# Fitting a nanobody to a helical face of ribosomal protein bS16

An arginine stands at the edge of this site, offering both a charged, hydrogen-bonding tip and a long stem against which nonpolar groups can rest. Beside it lies a helical surface rich in alanine, valine and leucine. The target is bS16 from Myxococcia, a protein of the small ribosomal subunit, and the binder is a 113-residue nanobody.

Target sequence: MTTIRLRRSGGRNEPYYQVVVADSRRARNGRCLEQLGHYAPRGSKSFAIDRERLAFWVQRGARLSRTVAELVARHPAPTEAPAASAAPAAQG

Starting nanobody: QVQLQESGGGLVQAGGSLRLSCAASGNIDEGDFMGWYRQAPGKEREFVAAIGLMGNTLYADSVKGRFTISRDNAKNTVYLQMNSLKPEDTAVYYCASLTYKYWGQGTQVTVSS

Predicted complex (target, then binder):
Amino acid sequence: MTTIRLRRSGGRNEPYYQVVVADSRRARNGRCLEQLGHYAPRGSKSFAIDRERLAFWVQRGARLSRTVAELVARHPAPTEAPAASAAPAAQG
Amino acid sequence: QVQLQESGGGLVQAGGSLRLSCAASGNIDEGDFMGWYRQAPGKEREFVAAIGLMGNTLYADSVKGRFTISRDNAKNTVYLQMNSLKPEDTAVYYCASLTYKYWGQGTQVTVSS
């Protein structure tokens, strides 16, 4: 089973996470299939993710962990100038 | 190829309730989560709620406890029950996937005082 989840990589007092695509059959410290982004919940409080690659894996049956789904939902793709009209233009 | 159609919006007094529906048609290229966003005039679009194929739910803090999302997979339909509505909930509500590949046309919800 392929999942998209956080993998911790920060120090004990400074959590930092990679957003990774992983096969659940591999060990937790094993090689991931792809890194999609990162999340720093303290400090800069940044979240970034490659949404094209996210969509690629989800369309092929990857499942998001609850935490990744929540981060993606709360951080919609950057919008530039703002489109004021109905549904945004195709590229989000 | 997927079309999303929202319904159930309207005008309601504060404290009232509405139930929104989002019917999906066509071949769903399954993103795991489907949900709702809203945009009030002059404001940025914000997340409201989402539900995954396994029934797992996510809510924005501003609606937690008042809104309930549910899903009927046999009908490819997602519902948003909105209770204890406030004027601040006034917005166009959009059904969408979390990957933003599919996006509805929107339904207006207006909550009067």

Structures and outcomes alike are computed rather than measured, with each change in affinity reflecting how a prediction model rates that variant's interface. Numbering runs sequentially along each chain and follows no antibody scheme. Edited residues always belong to the binder.

At the start, Tyr100 in the binder's CDR3 loop lies against that arginine, target Arg51. CDR1 reaches target Gln59 and Ala69, CDR2 covers target Ala69 and Glu70, and framework Phe47 meets target Ala73.

## Trial 1

Thr57 goes to Glu and Leu58 to Tyr. The threonine has no steady partner, while the leucine rests on target Ala69 and Glu70. Predicted affinity falls, and the starting design remains the running best. The variant cannot be placed reliably, although a new acid near target Glu70 could be unfavorable.

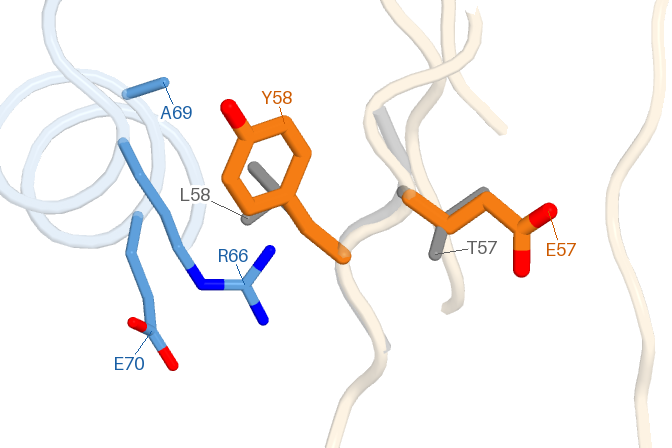
Leu58 to Tyr and Thr57 to Glu are overlaid on the earlier pose, with old side chains gray, new ones orange and target Arg66, Ala69 and Glu70 blue. Only one of the repeated predictions is pictured each time, with dashes for its possible hydrogen bonds; the discussion ignores those that don't recur across predictions.

## Trial 2

The edits are Asp29 to His, Tyr59 to Phe, Leu98 to Gly and Tyr100 to Ala. Asp29 touches target Gln59, Tyr59 grazes target Arg74, and Leu98 covers target Ala69 and Ala73. Tyr100 meets target Arg51 and Pro76 and hydrogen-bonds to the backbone of target Val72.

Predicted affinity holds about level, and nothing is kept. With no dependable pose, it is unclear why losing two large side chains costs so little.

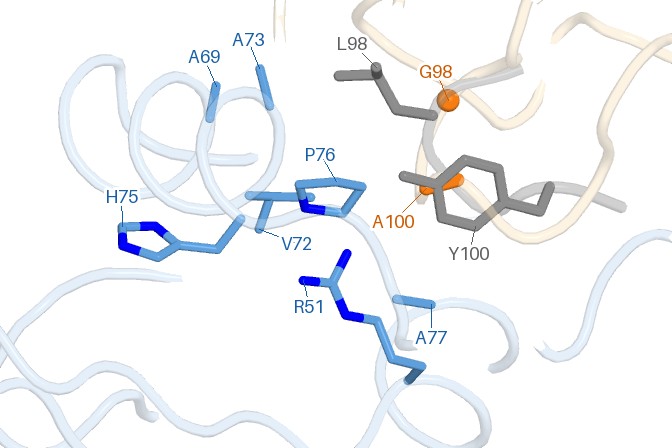
Tyr100 to Ala and Leu98 to Gly appear beside target Arg51, Ala69, Val72, Ala73 and Pro76.

## Trial 3

Leu98, on target Ala69 and Ala73, changes to Ile. Predicted affinity rises, making this the running best.

Ile98 keeps both alanines and adds target Val72. As the pose shifts, binder Asp29 reaches target Val58, Glu30 forms a salt bridge with target Arg63, and Tyr37 hydrogen-bonds to the backbone of target Ala73, while Thr99 leaves target Ala55. Leucine and isoleucine are isomers, so the gain probably comes from shape: branching nearer the backbone seems to suit this patch.

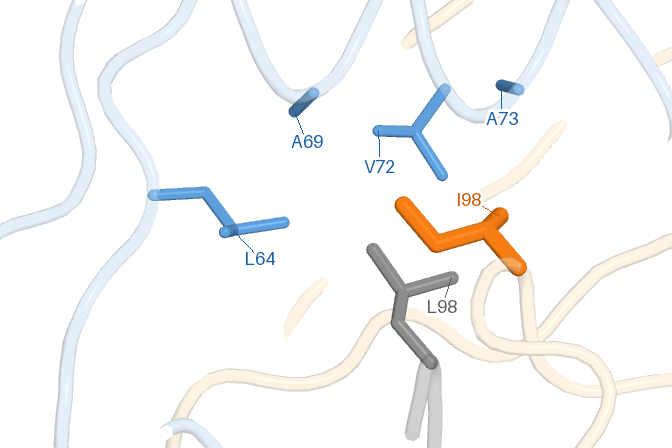
Leu98 to Ile is shown with target Leu64, Ala69, Val72 and Ala73.

## Trial 4

This trial changes Asp29 to Ile, Glu30 to Tyr and Ile98 to Asn. Asp29 touches target Val58 and Gln59, Glu30 pairs with target Arg63, and Ile98 covers target Ala69, Val72 and Ala73. Predicted affinity falls sharply, and the edits are dropped. No reliable pose emerges, but a polar amide on a nonpolar patch is one plausible cost.

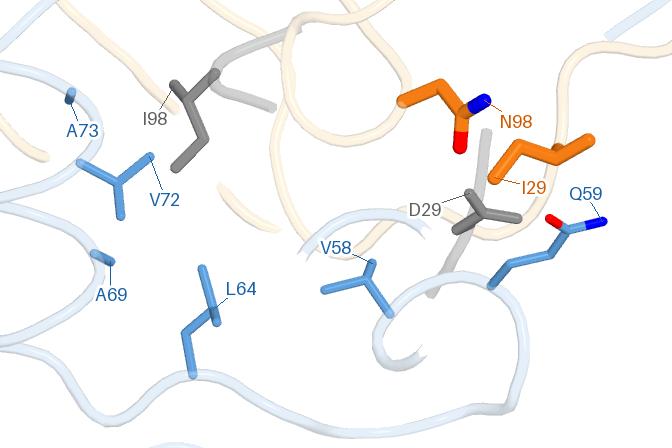
Ile98 to Asn and Asp29 to Ile are overlaid on the earlier pose near target Val58, Gln59, Val72 and Ala73.

## Trial 5

Asp29 goes to Ser, Thr99 to Ile and Lys101 to Leu. The old residues respectively touch target Val58 and Gln59, rest on target Leu54, and brush target Gln59. Predicted affinity rises, and all three edits carry forward.

In a shifted pose, Ile99 lies among target Leu54, Val58 and Leu64. Target Arg51 rests against Leu101 and hydrogen-bonds to the backbones of binder Ile98 and Ile99. Tyr100 trades target Pro76 and Ala77 for Ala55, Ile98 leaves target Ala69, and Ser29 has no steady partner. Better nonpolar coverage and the backbone bonds probably contribute, though no single edit can be credited.

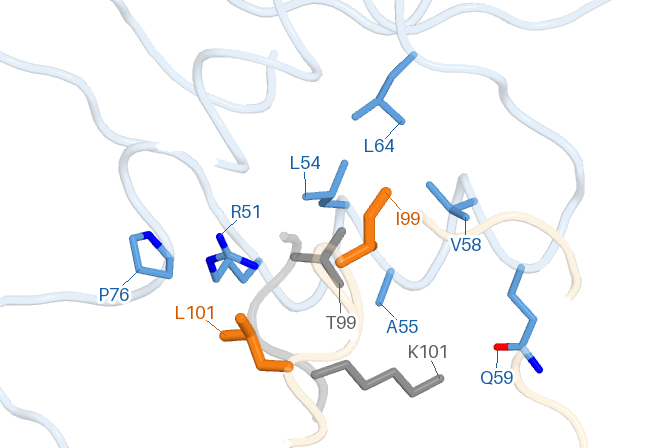
Thr99 to Ile and Lys101 to Leu appear with target Arg51, Leu54, Val58 and Leu64.

## Trial 6

Phe33, on target Ala69, changes to Tyr, and Leu101, on target Arg51, to Asp. Predicted affinity is essentially unchanged, so the running best stands. Tyr33 keeps the alanine, and Asp101 forms a salt bridge with the arginine. Pairing with its charge may be worth about as much as nonpolar contact with it.

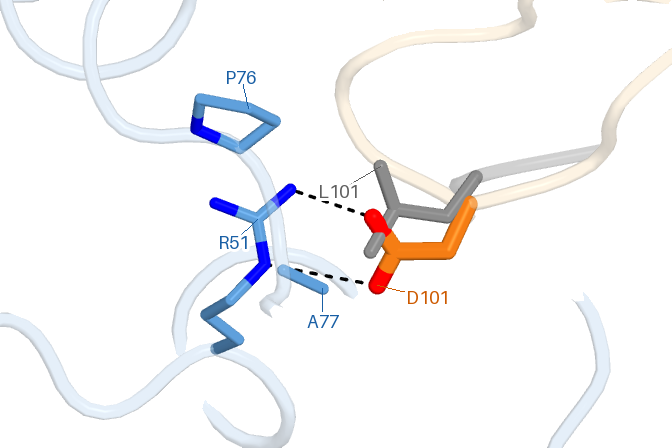
Leu101 to Asp is drawn beside target Arg51, Pro76 and Ala77.

## Trial 7

The edits are Gly31 to Val, Ile98 to Leu, Ile99 to Thr and Leu101 to Pro. Gly31 grazes target Val58 and Arg63. The other three all engage target Arg51, with the isoleucines also covering target Leu54, Val58, Leu64, Val72 and Ala73.

A steep fall in predicted affinity rules the set out. The pose is uncertain, but undoing both isoleucines probably hurts, and proline may distort the loop.

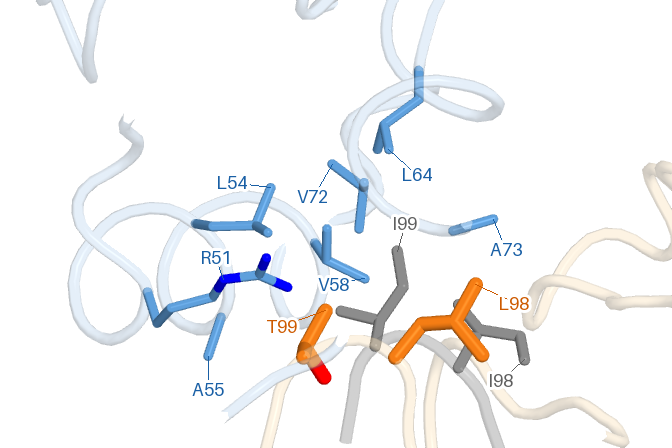
Ile99 to Thr and Ile98 to Leu are shown with target Arg51, Leu54, Val58 and Val72.

## Trial 8

Gly31, lightly touching target Val58 and Arg63, changes to Arg, and Leu53, without a steady contact, to Ile. Predicted affinity falls, and neither is kept.

Arg31 reaches target Val58 and Gly61 but sits close to target Arg63, which probably repels it. Ile53 stays unengaged. The pose shifts, separating CDR2 from target Arg66 and breaking the bond from Ile99 to target Arg51.

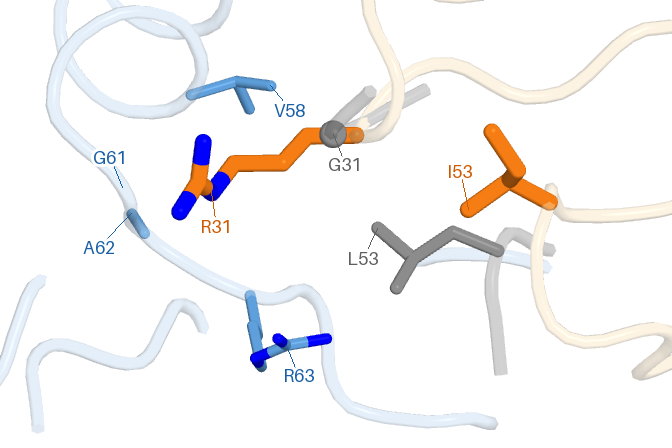
Gly31 to Arg and Leu53 to Ile appear with target Val58, Gly61 and Arg63.

## Trial 9

Gly31 goes to Glu, Leu58 to His, Tyr100 to Asn and Leu101 to Gln. Gly31 skims target Val58 and Arg63, and Leu58 spans target Arg66, Ala69 and Glu70. Tyr100 meets target Ala55 and the Gln59 backbone, and Leu101 meets target Arg51.

Predicted affinity falls far below the running best. No pose is trustworthy, but making three packing residues more polar is a likely cause.

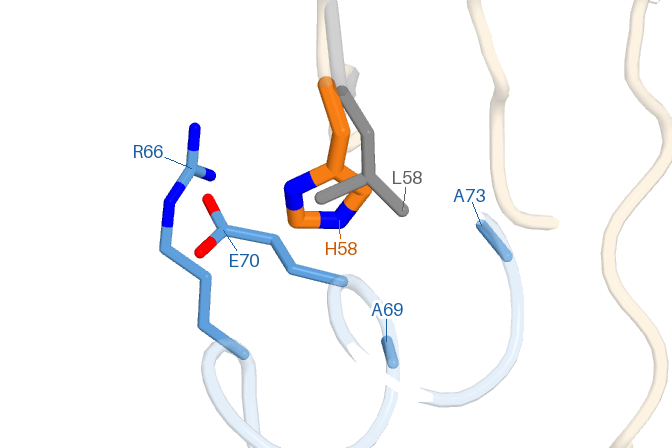
Leu58 to His is overlaid on the earlier pose beside target Arg66, Ala69 and Glu70.

## Trial 10

Asp32, which has no steady partner, changes to Tyr. Predicted affinity falls, leaving the running best in place.

The ring finds target Val58 and Leu64, but the pose moves: binder Thr57 and Leu58 lose target Arg66, and binder Tyr59 loses its backbone bond to target Arg74. The losses in CDR2 apparently outweigh the local gain.

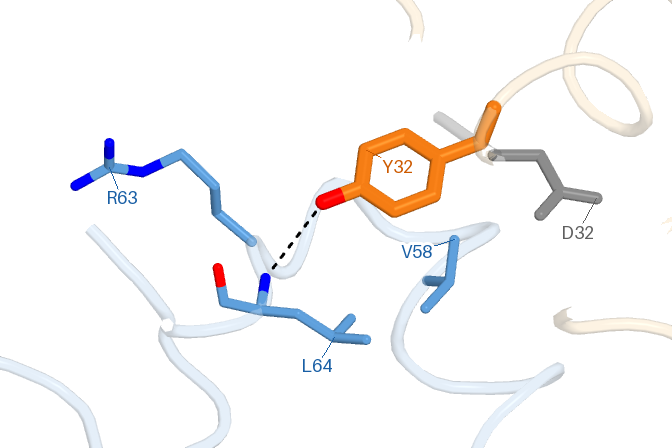
Asp32 to Tyr is shown with target Val58, Arg63 and Leu64.

## Trial 11

The edits are Asp32 to Tyr, Gly52 to Asp and Tyr100 to Leu. Only Tyr100 has steady contacts, with target Ala55 and the Gln59 backbone. Predicted affinity barely moves, and the set is not adopted.

Leu100 lies along target Arg51, Glu52 and Ala55, Tyr32 touches target Val58, and binder Asp52 finds no partner. In the shifted pose, Phe33 gains target Ala73 and Ile99 loses target Val58. The leucine may offset a cost from Tyr32.

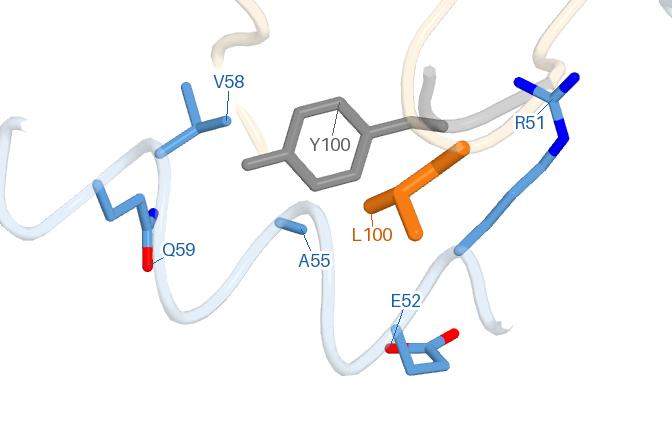
Tyr100 to Leu appears beside target Arg51, Glu52 and Ala55.

## Trial 12

The unengaged Asp32 changes to Tyr, and its neighbor Phe33, on target Ala69, to Leu. Predicted affinity rises, and the pair enters the running best.

The pose adjusts so that Tyr32 covers target Val58 and Leu64 and hydrogen-bonds to the latter's backbone, while Leu33 only brushes target Ala69. Since Tyr32 alone is unfavorable, Leu33 makes the difference here, perhaps by giving the ring room to settle.

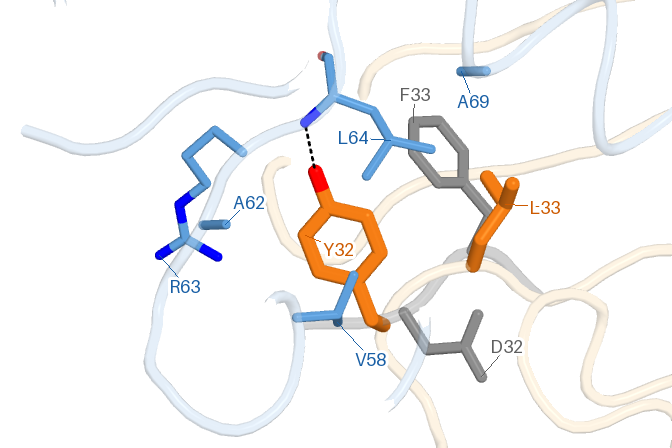
Asp32 to Tyr and Phe33 to Leu are drawn with target Val58, Leu64 and Ala69.

## Trial 13

Tyr32 goes to Gly, Leu33 to Val, Tyr59 to Lys and Ile98 to Thr. Tyr32 holds target Val58 and Leu64, Leu33 grazes target Ala69, and the Tyr59 backbone bonds to target Arg74. Ile98 engages target Arg51, Val72 and Ala73.

Predicted affinity falls heavily, and all four are discarded. The variant has no reliable placement, but stripping nonpolar bulk from two patches could explain the loss.

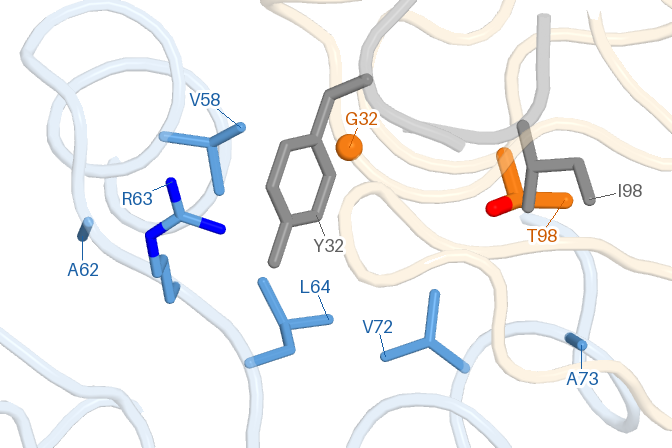
Ile98 to Thr and Tyr32 to Gly appear with target Val58, Leu64, Val72 and Ala73.

## Trial 14

Glu30, by now without a steady target contact, changes to Leu. Predicted affinity falls, so the glutamate stays. Leu30 is equally unengaged, and the backbone bond from binder Thr57 to target Arg66 disappears. The contacts do not explain this distant effect.

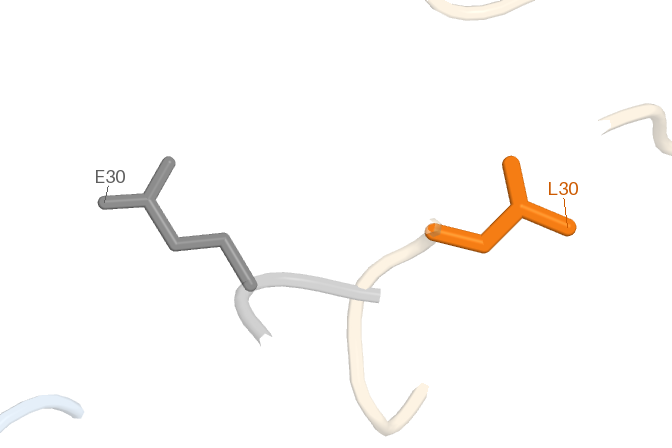
Glu30 to Leu is shown with the old binder overlaid on the new pose and no target residue near enough to draw.

## Trial 15

The edits are Tyr32 to Phe, Leu53 to Tyr and Ile99 to Leu. Tyr32 engages target Val58 and Leu64, Leu53 has no steady partner, and Ile99 now rests on target Leu54 and Ala55.

The fall in predicted affinity is large, and nothing carries forward. No dependable pose shows why, although phenylalanine lacks tyrosine's hydrogen-bonding hydroxyl and leucine moves the branch at position 99.

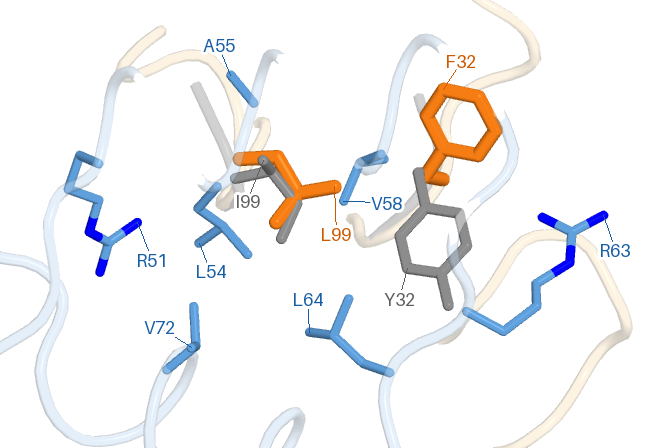
Ile99 to Leu and Tyr32 to Phe are overlaid on the earlier pose near target Leu54, Ala55, Val58 and Leu64.

## Trial 16

Tyr32 goes to Val, Thr57 to Gly and Ile99 to Val. Their respective target partners are Val58 and Leu64, Arg66, and Leu54 and Ala55. Predicted affinity falls steeply, and the running best holds.

Val32 retains only target Val58, and Gly57 merely skims target Arg66, without the backbone bond. Val99 keeps its partners and adds target Val58, so the other two edits seem likelier causes.

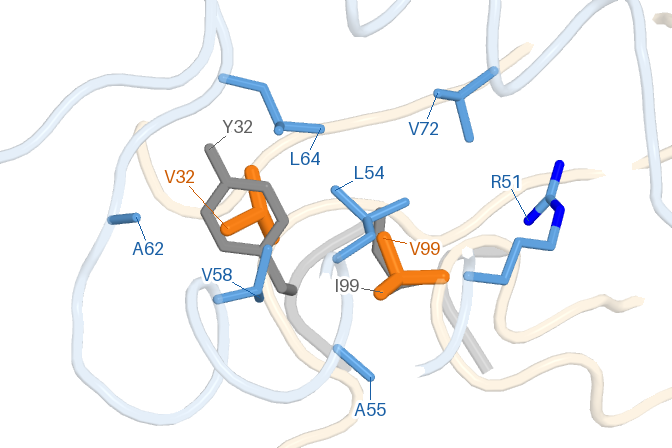
Ile99 to Val and Tyr32 to Val are drawn with target Leu54, Ala55, Val58 and Leu64.

## Trial 17

This trial changes Tyr32 to Trp, Leu58 to Ile, Ile99 to Leu and Tyr100 to Met. Tyr32 sits on target Val58 and Leu64, and Leu58 on target Arg66, Ala69 and Glu70. Ile99 touches target Leu54 and shares target Ala55 with Tyr100. Predicted affinity falls, and the edits are set aside.

In the altered pose, Leu99 meets target Leu54 and Val58, and Met100 spans target Arg51, Glu52 and Ala55. Trp32 keeps the packing without the hydrogen bond, and binder positions 57 and 58 lose target Arg66. These losses may account for the fall.

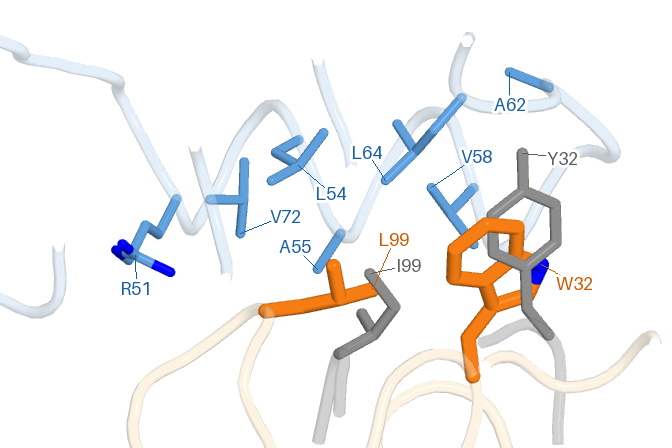
Ile99 to Leu and Tyr32 to Trp appear beside target Leu54, Ala55, Val58 and Leu64.

## Trial 18

Tyr32 goes to Trp, Ile98 to Thr and Ile99 to Val. The tyrosine covers target Val58 and Leu64, Ile98 engages target Arg51, Val72 and Ala73, and Ile99 meets target Leu54 and Ala55. Predicted affinity falls sharply, and none is retained.

Val99 keeps its partners, but Trp32 and Thr98 lose steady contact, probably the main cost. The shifted binder also gives up the bond from Thr57 to target Arg66 and the contact of Leu101 with target Pro76.

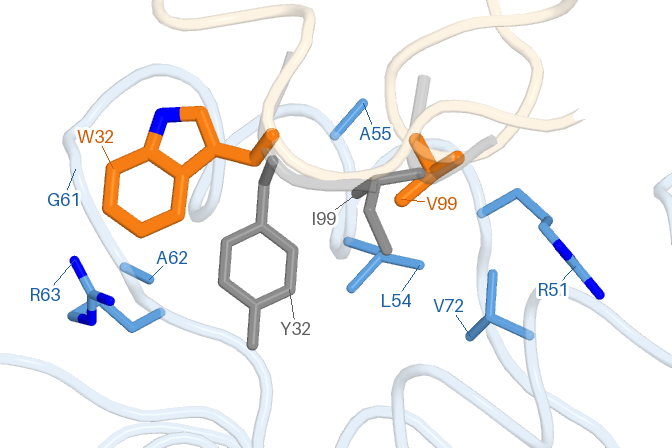
Ile99 to Val and Tyr32 to Trp are shown near target Leu54, Ala55 and Arg63, with the old binder overlaid on the new pose.

## Trial 19

The edits are Ile28 to Thr, Gly31 to Leu, Met54 to Gly and Tyr100 to Leu. Only Tyr100 has a steady partner, target Ala55. Predicted affinity rises, and all four carry forward.

Leu100 spreads over target Arg51, Glu52 and Ala55. Thr28 touches target Gln59 and bonds to it through its own backbone. The pose shifts, bringing binder Asn27 onto that glutamine and Ser29 onto target Ala55 and Val58, while binder Leu31 and Gly54 remain unengaged. Broader contact from both loops probably helps, though their shares cannot be separated.

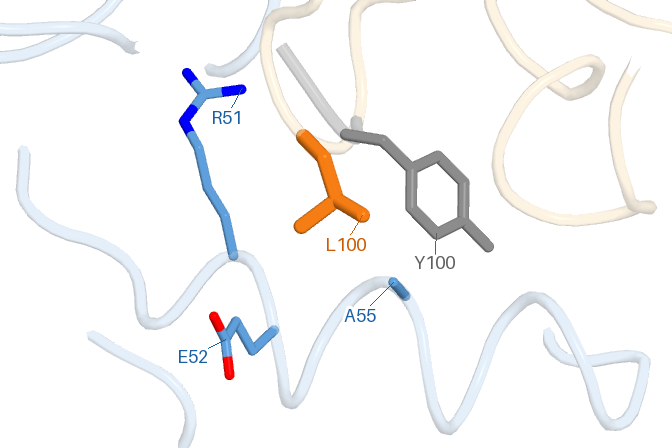
Tyr100 to Leu is shown with target Arg51, Glu52 and Ala55, with the old binder overlaid on the new pose.

## What the predictions favor

The design from trial 19 is the best overall, with predicted affinity far above the start and a confidently modelled interface.

Final nanobody: QVQLQESGGGLVQAGGSLRLSCAASGNTSELYLMGWYRQAPGKEREFVAAIGLGGNTLYADSVKGRFTISRDNAKNTVYLQMNSLKPEDTAVYYCASIILLYWGQGTQVTVSS

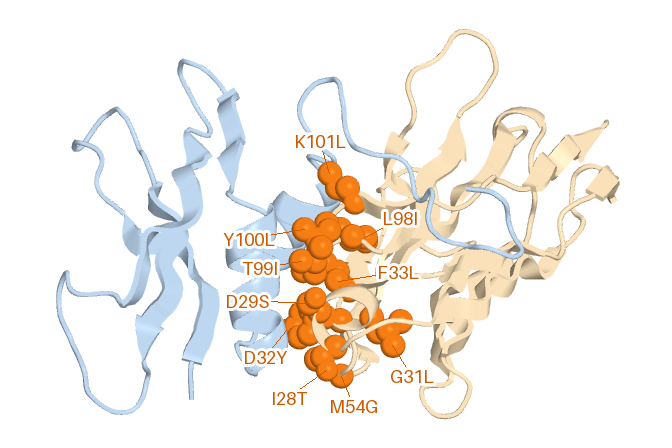
The whole final complex has the target in pale blue, the binder in pale orange and side chains that differ from the start as orange spheres.

The predictions favor an aliphatic run at binder positions 98 to 101. Ile98, the one gain traced to a lone edit, covers target Val72 and Ala73, and Ile99 covers target Leu54 and Ala55. Both backbones bond to target Arg51, while Leu100 and Leu101 lie against it. Aspartate also appears tolerable at 101.

In CDR1, they favor Tyr32, which combines packing with a bond to the backbone of target Leu64, when the smaller Leu33 sits beside it. Small polar residues at 27 to 29 surround target Gln59. In CDR2, Leu58 spans target Arg66, Ala69 and Glu70, flanked by backbone bonds to target Arg66 and Arg74. Framework Tyr37, Phe47 and Trp103 complete the interface around target Ala73 and Pro76.

The predictions generally disfavor variants with polar residues at binder positions 98 and 99, replacements for Leu58 or the settled Tyr32, or a positive charge near target Arg63, though this evidence comes from combined edits. They also disfavor new contacts gained at the expense of CDR2's hold on target Arg66.